Student: How does a small helical binder fit a surface where greasy side chains lie among polar groups and positive charges? The target is a ferric siderophore reductase C-terminal domain-containing protein from Actinomycetes, possibly just one domain of it.

Target sequence: MSEFSEVLEALRRVRGINPFFALDVGRPDETWLPGTALLEGPALKTTIDAIATRYKAEEPRVAASLFFLSYTARLLSPLTAANMPIDIRPENLWWQHHPVNGLSVRIELPQLGPAAPEALEPVVEAIQRVTPVARGLLWGNAMSNIAGALKMVVRARMLTAEEAELRGNRLMSSPPFEQAGEFLSIPGDLGFLRRSCCLYYRVAAGGKCGDCPLVK

Starting 72-residue minibinder: MTLKEYFLKLIFPAFTPQEALLFRENEYEFYKMRRNFLKLDIKSEKDPKRIKDFEEALKAIEEYLEEYEKNN

The predicted pose of the binder on its target:
């Protein structure tokens, strides 16, 4: 089976969990931006500002946090569920931001690439150039999405809680996810308590994420 | 209490980021996912009291989804 076919089959297998796991493949229409537009030019800041307006965020870092939370929810959910290093580098991505439906992403080629932290690093750096947000908060958002994806894969009966916990703890044994959080044993499920809050509670209509330390 | 209020008050603290985003941005898809999880939970659960709780939650979700689909 070719690398492209293997990636396509893995993405097909996981897309039914919810829309965040439904990563589409192929070049989109002209209304979409290339992933490299995140790294240079005005589109990233414009999008973060639009998020700030939509969610009535009073601080720039809240909107940046939400952008990255949404970005990694859509990329790391299917990548985690598929359990392979699908190429999510900006140069293999297309994206757009809709005022109502939020962020959309897709990959151009169904190929393998670098590990997720390496692929995401340029975007983390780009966000920091346009907003005063801490790297640890952004990486915490990414790890929270990985943990959430593992929980959903366990809830969907596609992975045991024990194997999911081993995978998550392996990721948290090295940068940038060291000490990002702690898994909790729950009958038939998987819990996660992250070390830092995603700042979701600061948006006008939002609530706290379930793994946020401010919940307790 | 509405189904939305129930989930925000009693269930939300356990939401993943994906669930929190989905609940706010696409409530219909959120409840479709919860329906599927509940159906699996009912199949695997052995405690009759918990099965009854799951079936009551499933009924509430299915009523919400039916009403949504009728009006959309």
């Amino acid at each position: 089976m070719s690398e492209f076919s293997e990636v396509l089959e893995a993405l097909r297998r996981v897309r039914g969990i919810n829309p965040f796991f439904a990563l589409d493949v192929g070049r989109p229409d002209e209304t979409w931006l290339p992933g490299t537009a995140l790294l240079e030019g005005p589109a990233l800041k414009t999008t973060i500002d639009a998020i700030a307006t939509r969610y009535k965020a009073e601080e720039p870092r809240v909107a940046a946090s939400l952008f990255f939370l949404s970005y990694t929810a859509r990329l790391l959910s299917p990548l985690t569920a598929a359990n392979m290093p699908i190429d999510i580098r900006p140069e293999n991505l297309w994206w757009q931001h809709h005022p109502v439906n939020g962020l959309s992403v897709r990959i151009e080629l169904p190929q393998l690439g670098p590990a997720a932290p390496e692929a995401l690093e340029p975007v983390v750096e780009a966000i920091q150039r346009v907003t005063p947000v801490a790297r640890g908060l952004l990486w915490g958002n990414a790890m929270s999405n990985i943990a959430g994806a593992l929980k959903m894969v366990v809830r969907a009966r596609m992975l045991t809680a024990e194997e999911a916990e081993l995978r998550g703890n392996r990721l948290m044994s090295s940068p940038p996810f060291e000490q990002a959080g702690e898994f909790l044993s729950i009958p038939g499920d998987l819990g996660f308590l992250r070390r830092s809050c995603c700042l979701y509670y600061r948006v006008a209509a939002g609530g706290k994420c379930g793994d946020c330390p401010l919940v307790k | 209490m509405t189904l939305k209020e129930y989930f925000l008050k009693l269930i939300f603290p356990a939401f993943t980021p994906q669930e929190a985003l989905l609940f706010r941005e696409n409530e219909y898809e959120f409840y479709k996912m919860r329906r599927n999880f509940l159906k699996l939970d009912i199949k695997s659960e052995k405690d009759p009291k918990r099965i009854k709780d799951f079936e009551e939650a499933l009924k509430a979700i299915e009523e919400y989804l039916e009403e949504y689909e009728k009006n959309n």

Tutor: It has to cover the nonpolar patches while giving partners to any polar groups it takes out of water. Every structure and outcome here is computed, and none is confirmed by experiment.

Student: Good or bad for binding: T16L+L21V+F37E+L40W?

Tutor: Bad, by prediction. Binder Leu16 and Val21 lose the steady contacts of their predecessors, and the binder shifts. Its Glu37 forms a salt bridge with target Arg155 but gives up Phe37's packing on target Met152 and Ala156, while Trp40 moves onto that same arginine. Lost packing may outweigh the new charge pair.

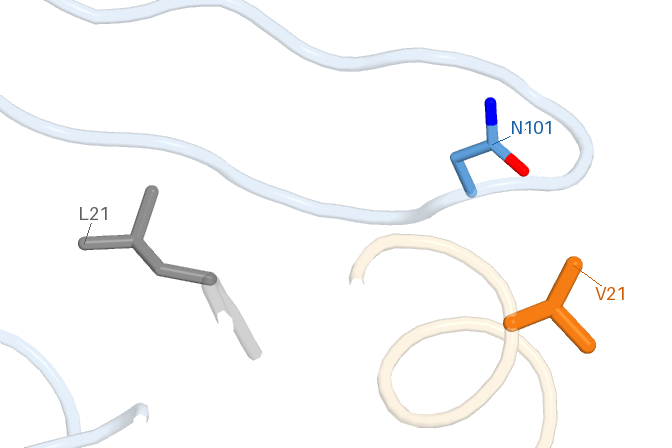
L21V near target Asn101, with the old binder laid onto the new pose, the old side chain gray, the new one orange and the target blue. Only one of the repeated predictions is pictured each time, with dashes for its possible hydrogen bonds; the text goes by what most predictions agree on, which may be fewer bonds.

Student: Is P17E+L21F+L22G worth synthesizing if I want tighter binding?

Tutor: No, it is predicted to bind far worse, and it cannot be placed reliably. In the baseline, these helix 2 residues cover a patch that includes target Pro19, Phe20 and Leu69. Adding charge and bulk while deleting a side chain plausibly spoils that fit.

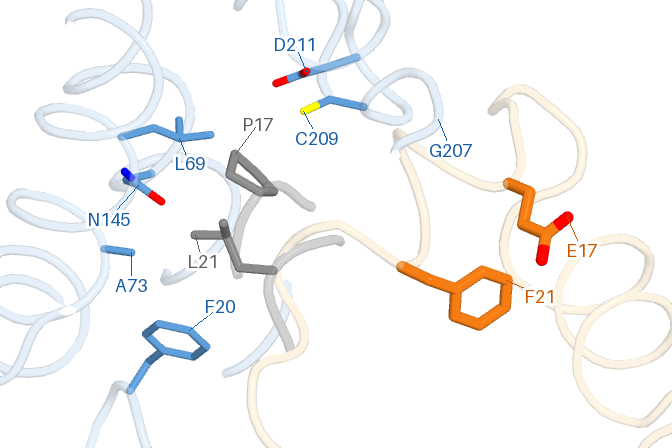
P17E+L21F laid onto the earlier pose, near target Phe20, Leu69 and Asn145.

Student: Should I expect L40W alone to leave binding intact, or change it?

Tutor: Expect a change for the worse. Leu40, on binder helix 3, rests against target Ala156 and Arg157. Tryptophan makes no steady contact, and binder Asp41 and Ser44 also lose their links to that arginine. The ring may be too large to settle here.

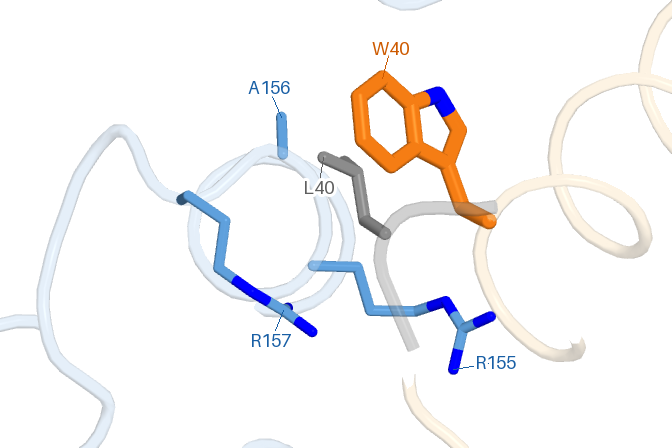
L40W with target Arg155, Ala156 and Arg157.

Student: Does E29D reduce the predicted affinity?

Tutor: Yes, predicted affinity falls sharply. Both side chains touch target Pro19 from helix 3. Elsewhere, binder Leu21, Leu22 and Leu40 lose contact with target Phe20, Asn18 and Ala156, respectively, but the contacts don't explain why a slightly shorter acid costs so much.

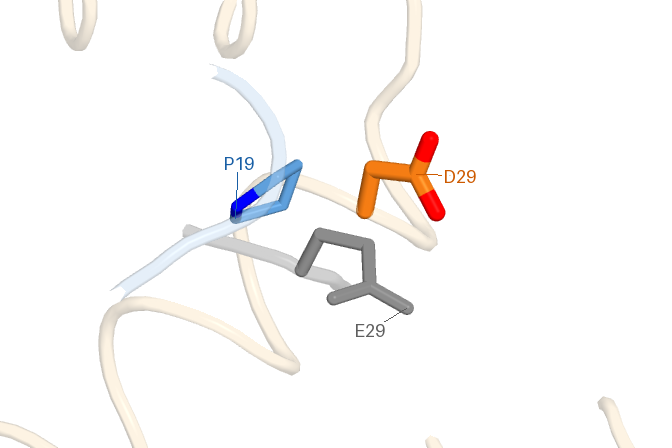
E29D beside target Pro19.

Student: True or false: compared with the baseline, Q18E changes binding very little.

Tutor: False; modelled binding deteriorates greatly, with no dependable placement. Gln18, on binder helix 2, lies against target Phe20 and hydrogen-bonds to target Ser77 and the Asn145 backbone. Glutamate has nearly the same shape, but its side chain is charged and cannot donate a hydrogen bond, which probably makes it a poor match.

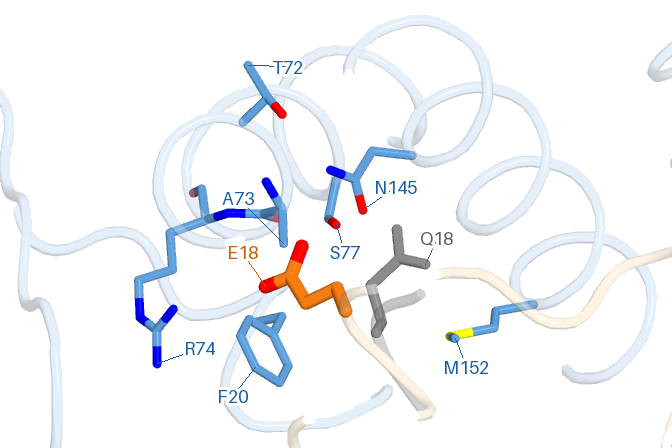
Q18E laid onto the earlier pose, among target Phe20, Ser77, Asn145 and Met152.

Student: Is A14G+L21M+F37D good or bad for binding?

Tutor: Very bad, the prediction says. Binder loop position 14 still only grazes the target, and Met21 keeps leucine's partners. Binder Asp37 pairs with target Arg155 but leaves target Met152 and Ala156, and the pose moves. Again an acid at 37 accompanies a loss, though its own share is unknown.

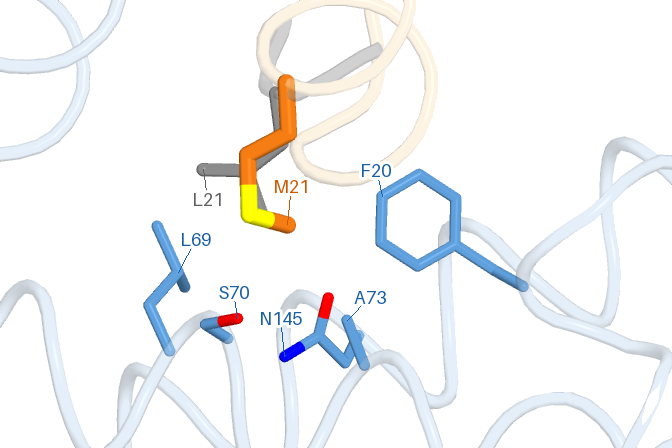
L21M with target Phe20, Leu69 and Ser70.

Student: Would S44E be worth making for tighter binding?

Tutor: Likely yes, since predicted binding improves. On binder helix 3, serine's hydrogen bond to target Arg157 becomes a salt bridge, although binder Leu40 loses its backbone hydrogen bond to that residue. A longer, negative side chain seems to suit the arginine. This variant becomes the baseline.

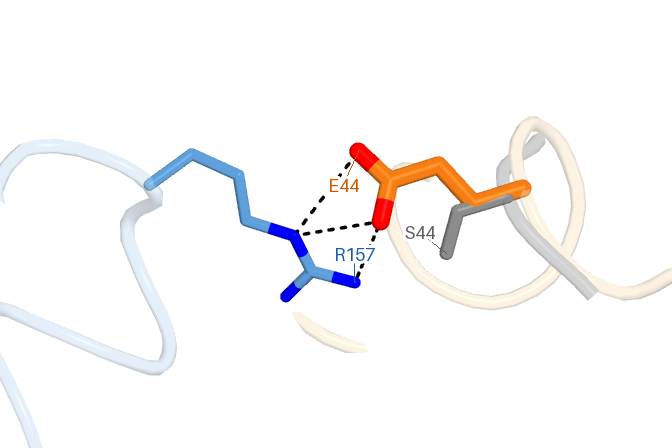
S44E beside target Arg157.

Student: Should I expect Q18Y+L22R+E29A+L40V to preserve binding or change it?

Tutor: Expect it to become much worse. No trustworthy pose emerges, so the new contacts are unknown. The binder loses the hydrogen-bonding amide of Gln18 and carries a charge where Leu22 covered target Pro19 and Phe20. Either could hurt.

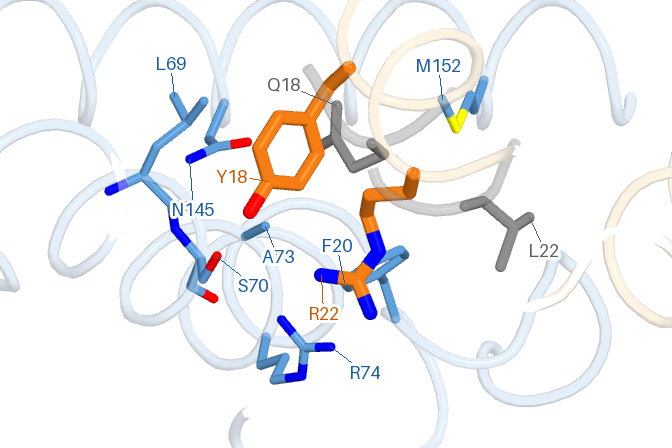
Q18Y+L22R laid onto the earlier pose, near target Phe20, Arg74 and Asn145.

Student: Does F15L+E19L+F54L reduce affinity?

Tutor: No, computed affinity increases, and all three replacements enter the baseline. Binder Leu19 packs against target Met152, which glutamate only brushed, so a better nonpolar match may contribute. Binder Leu15 keeps the loop's backbone hydrogen bond to target Gly210, and position 54, on helix 4, has no steady contact either way. Binder Pro17 also trades target Ser144 and Asn145 for Cys198, Cys209 and Asp211, and no single replacement can take the credit.

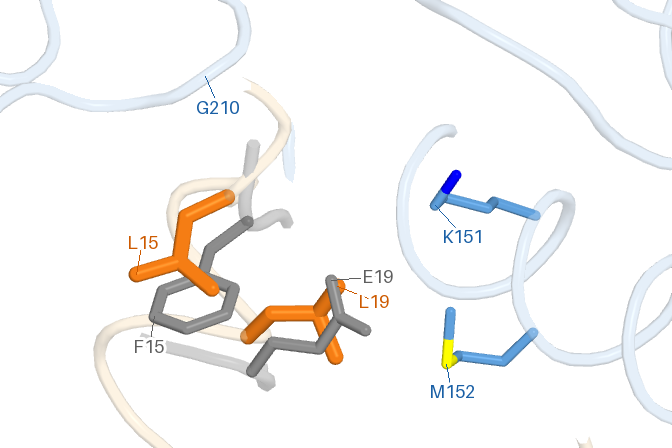
F15L+E19L with target Lys151, Met152 and Gly210.

Student: True or false: L15F+L19F+L21P+F37W makes little difference against this baseline.

Tutor: False; predicted binding drops steeply, and the binder's position is uncertain. Proline at 21 could distort helix 2 just where leucine met target Phe20 and Ser70. The larger rings at binder positions 19 and 37 might also crowd target Met152.

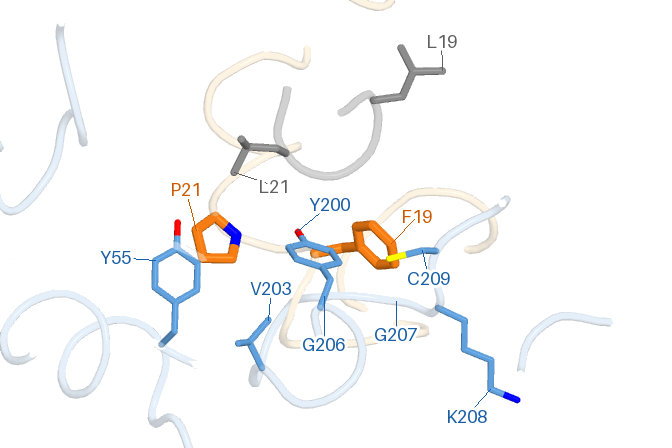
L19F+L21P laid onto the earlier pose, with target Tyr55, Tyr200 and Cys209.

Student: Good or bad for binding: Q18V+R34W+D41Y?

Tutor: Predicted to be very bad, with no reliable complex. Replacing binder Arg34 removes a like charge near target Arg155. But valine cannot make the side-chain hydrogen bonds of binder Gln18, nor tyrosine the salt bridges from binder Asp41 to target Arg155 and Arg157. Those losses probably dominate.

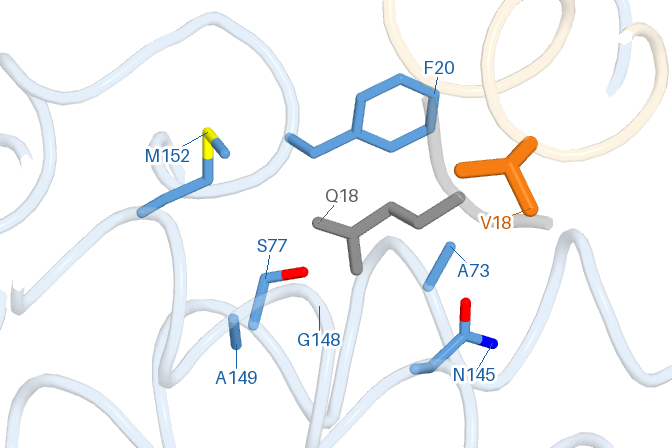
Q18V among target Phe20, Ser77 and Asn145.

Student: If I want tighter binding, should I synthesize A14N+A20F+L21Y+F37Y?

Tutor: No, it is expected to bind far worse, and it finds no convincing pose. In the baseline, the small binder Ala20 sits against target Tyr200, and binder Leu21 against target Phe20 and Ser70. Aromatic rings at both may overfill this face of helix 2, although the other replacements could matter too.

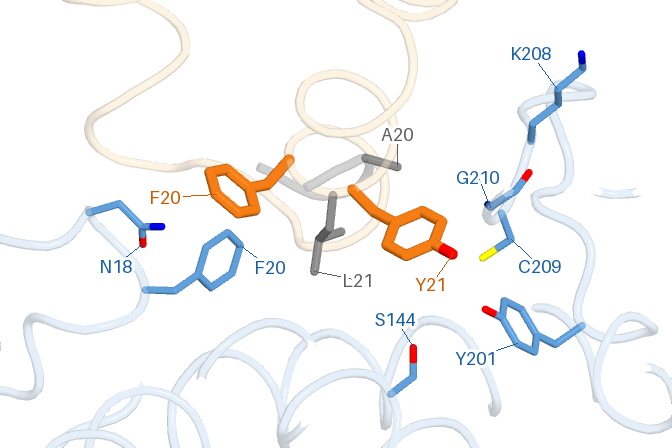
A20F+L21Y with target Phe20, Ser144, Tyr201 and Cys209.

Student: Will Q18M+R24K+E44S leave binding intact, or change it?

Tutor: Change it, much for the worse in the prediction. Binder Met18 packs among target Phe20, Phe21, Gly148 and Met152, but lacks glutamine's hydrogen bonds. Binder Lys24 loses arginine's contact with target Tyr55, and Ser44 only skims target Arg157, without a salt bridge. The added packing apparently cannot repay these combined losses.

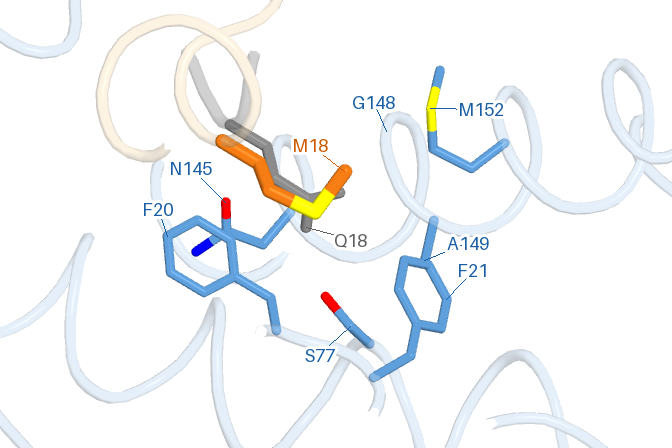
Q18M among target Phe20, Phe21, Ser77 and Met152.

Student: Does L21Y+R24A+E25D+E29G lower affinity?

Tutor: Yes, modelled affinity falls a long way, and the arrangement is too uncertain to read. In the baseline, binder Arg24 leans on target Tyr55 and binder Glu25 pairs with target Arg74. Shortening both while enlarging Leu21 may undo the fit of helix 2.

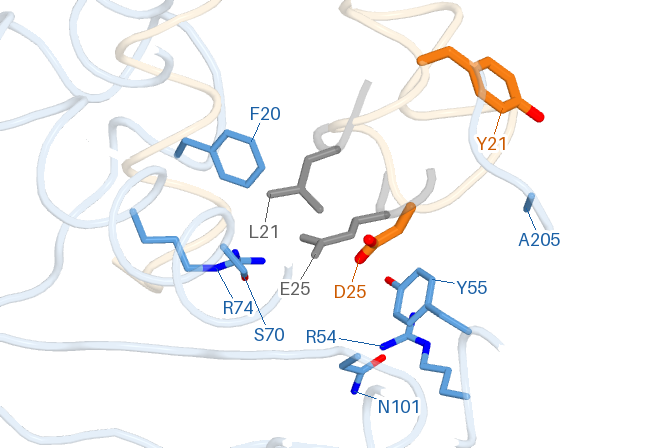
L21Y+E25D laid onto the earlier pose, near target Phe20, Tyr55, Ser70 and Arg74.

Student: True or false: L10Y+F12L+L19E+R34H hardly changes binding.

Tutor: False; predicted binding improves, and this variant becomes the baseline. Binder Glu19 forms a salt bridge with target Lys151 while still lying against Met152, and the binder's Ala14 backbone gains a hydrogen bond to that lysine. His34 removes the binder arginine near target Arg155. On binder helix 1, neither Tyr10 nor Leu12 holds a steady contact. Better charge matching is a plausible cause, but position 19 has now changed in both directions within improved variants, so neither residue is shown to be superior.

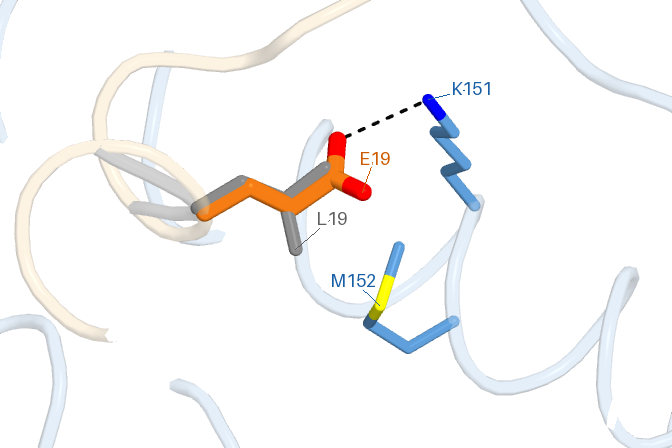
L19E beside target Lys151 and Met152.

Student: Is T16Q+E25Q+M33F+L40W good or bad for binding?

Tutor: Very bad, as computed, and no pose can be trusted. Neutralizing binder Glu25 removes the charge that paired with target Arg74, and L40W was already unfavorable alone. Larger side chains may also fit poorly where binder Thr16 met target Gly148 and binder Met33 met target Asn18 and Met152.

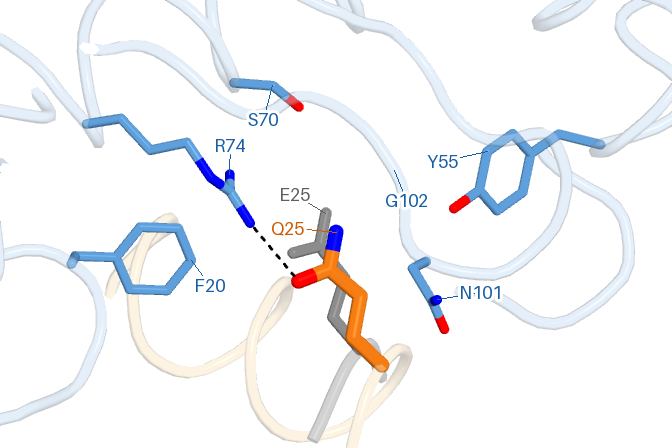
E25Q with target Tyr55, Ser70 and Arg74.

Student: Is E29G worth synthesizing for tighter binding?

Tutor: Probably not; predicted binding looks unchanged, so the baseline stays. Glycine keeps only a faint contact with target Pro19, and the binder shifts. Among other exchanges, its Leu15 loses the backbone bond to target Gly210 while its Phe7 reaches target Leu214. Gains may offset losses. Since glycine is tolerated here, lost reach alone is an unlikely explanation for E29D.

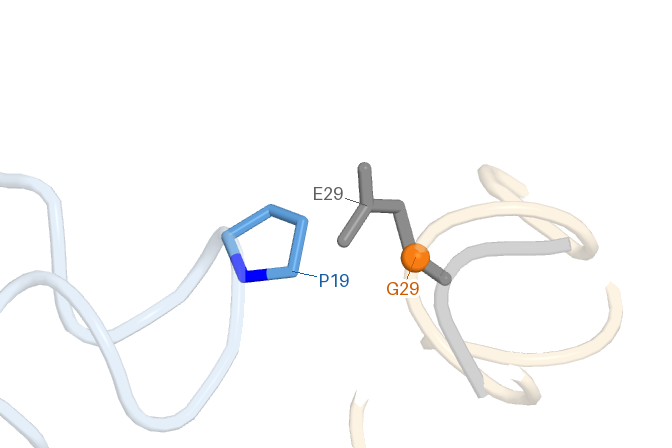
E29G beside target Pro19.

Student: Which design comes out best overall?

Tutor: The one carrying L10Y+F12L+F15L+R34H+S44E+F54L, with position 19 back at its original glutamate. It is predicted to bind far better than the start, and its interface is modelled with confidence.

Final sequence: MTLKEYFLKYILPALTPQEALLFRENEYEFYKMHRNFLKLDIKEEKDPKRIKDLEEALKAIEEYLEEYEKNN

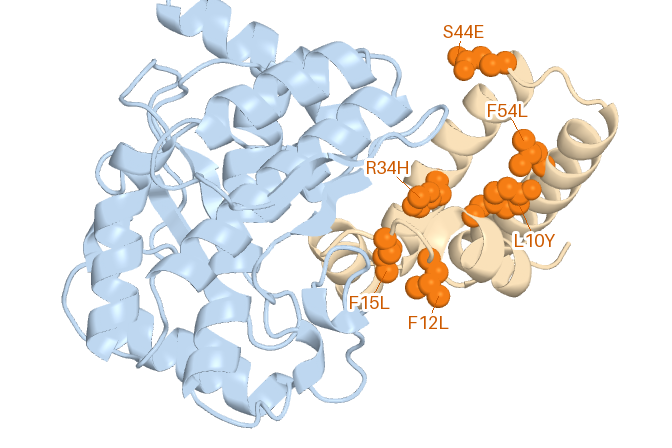
The whole final complex, with the target pale blue, the binder pale orange and side chains that differ from the start as orange spheres.

Student: What does this target want from a binder?

Tutor: The predictions favor a closely fitted helix 2 built around Gln18, whose neutral amide hydrogen-bonds to target Ser77 and Asn145. Around it they favor modest nonpolar side chains: binder Pro17, Ala20, Leu21 and Leu22, covering target Leu69, Tyr200, Phe20 and Pro19. The preceding loop holds target Gly210 through its backbone, with either leucine or phenylalanine at 15. On helix 3, binder Phe37 and Leu40 cover the patch around target Met152 and Ala156.

They also favor acids facing the target's positive charges: binder Glu19 by Lys151, Glu25 by Arg74, Asp41 by Arg155 and Arg157, and Glu44 by Arg157. Of these, only Glu44 is supported by a single replacement.

The clearest things to avoid in the binder are glutamate at 18, aspartate at 29 and tryptophan at 40. The combined variants also suggest, less firmly, avoiding aromatic rings at 20 and 21, proline at 21, and trading Phe37's packing for a salt bridge.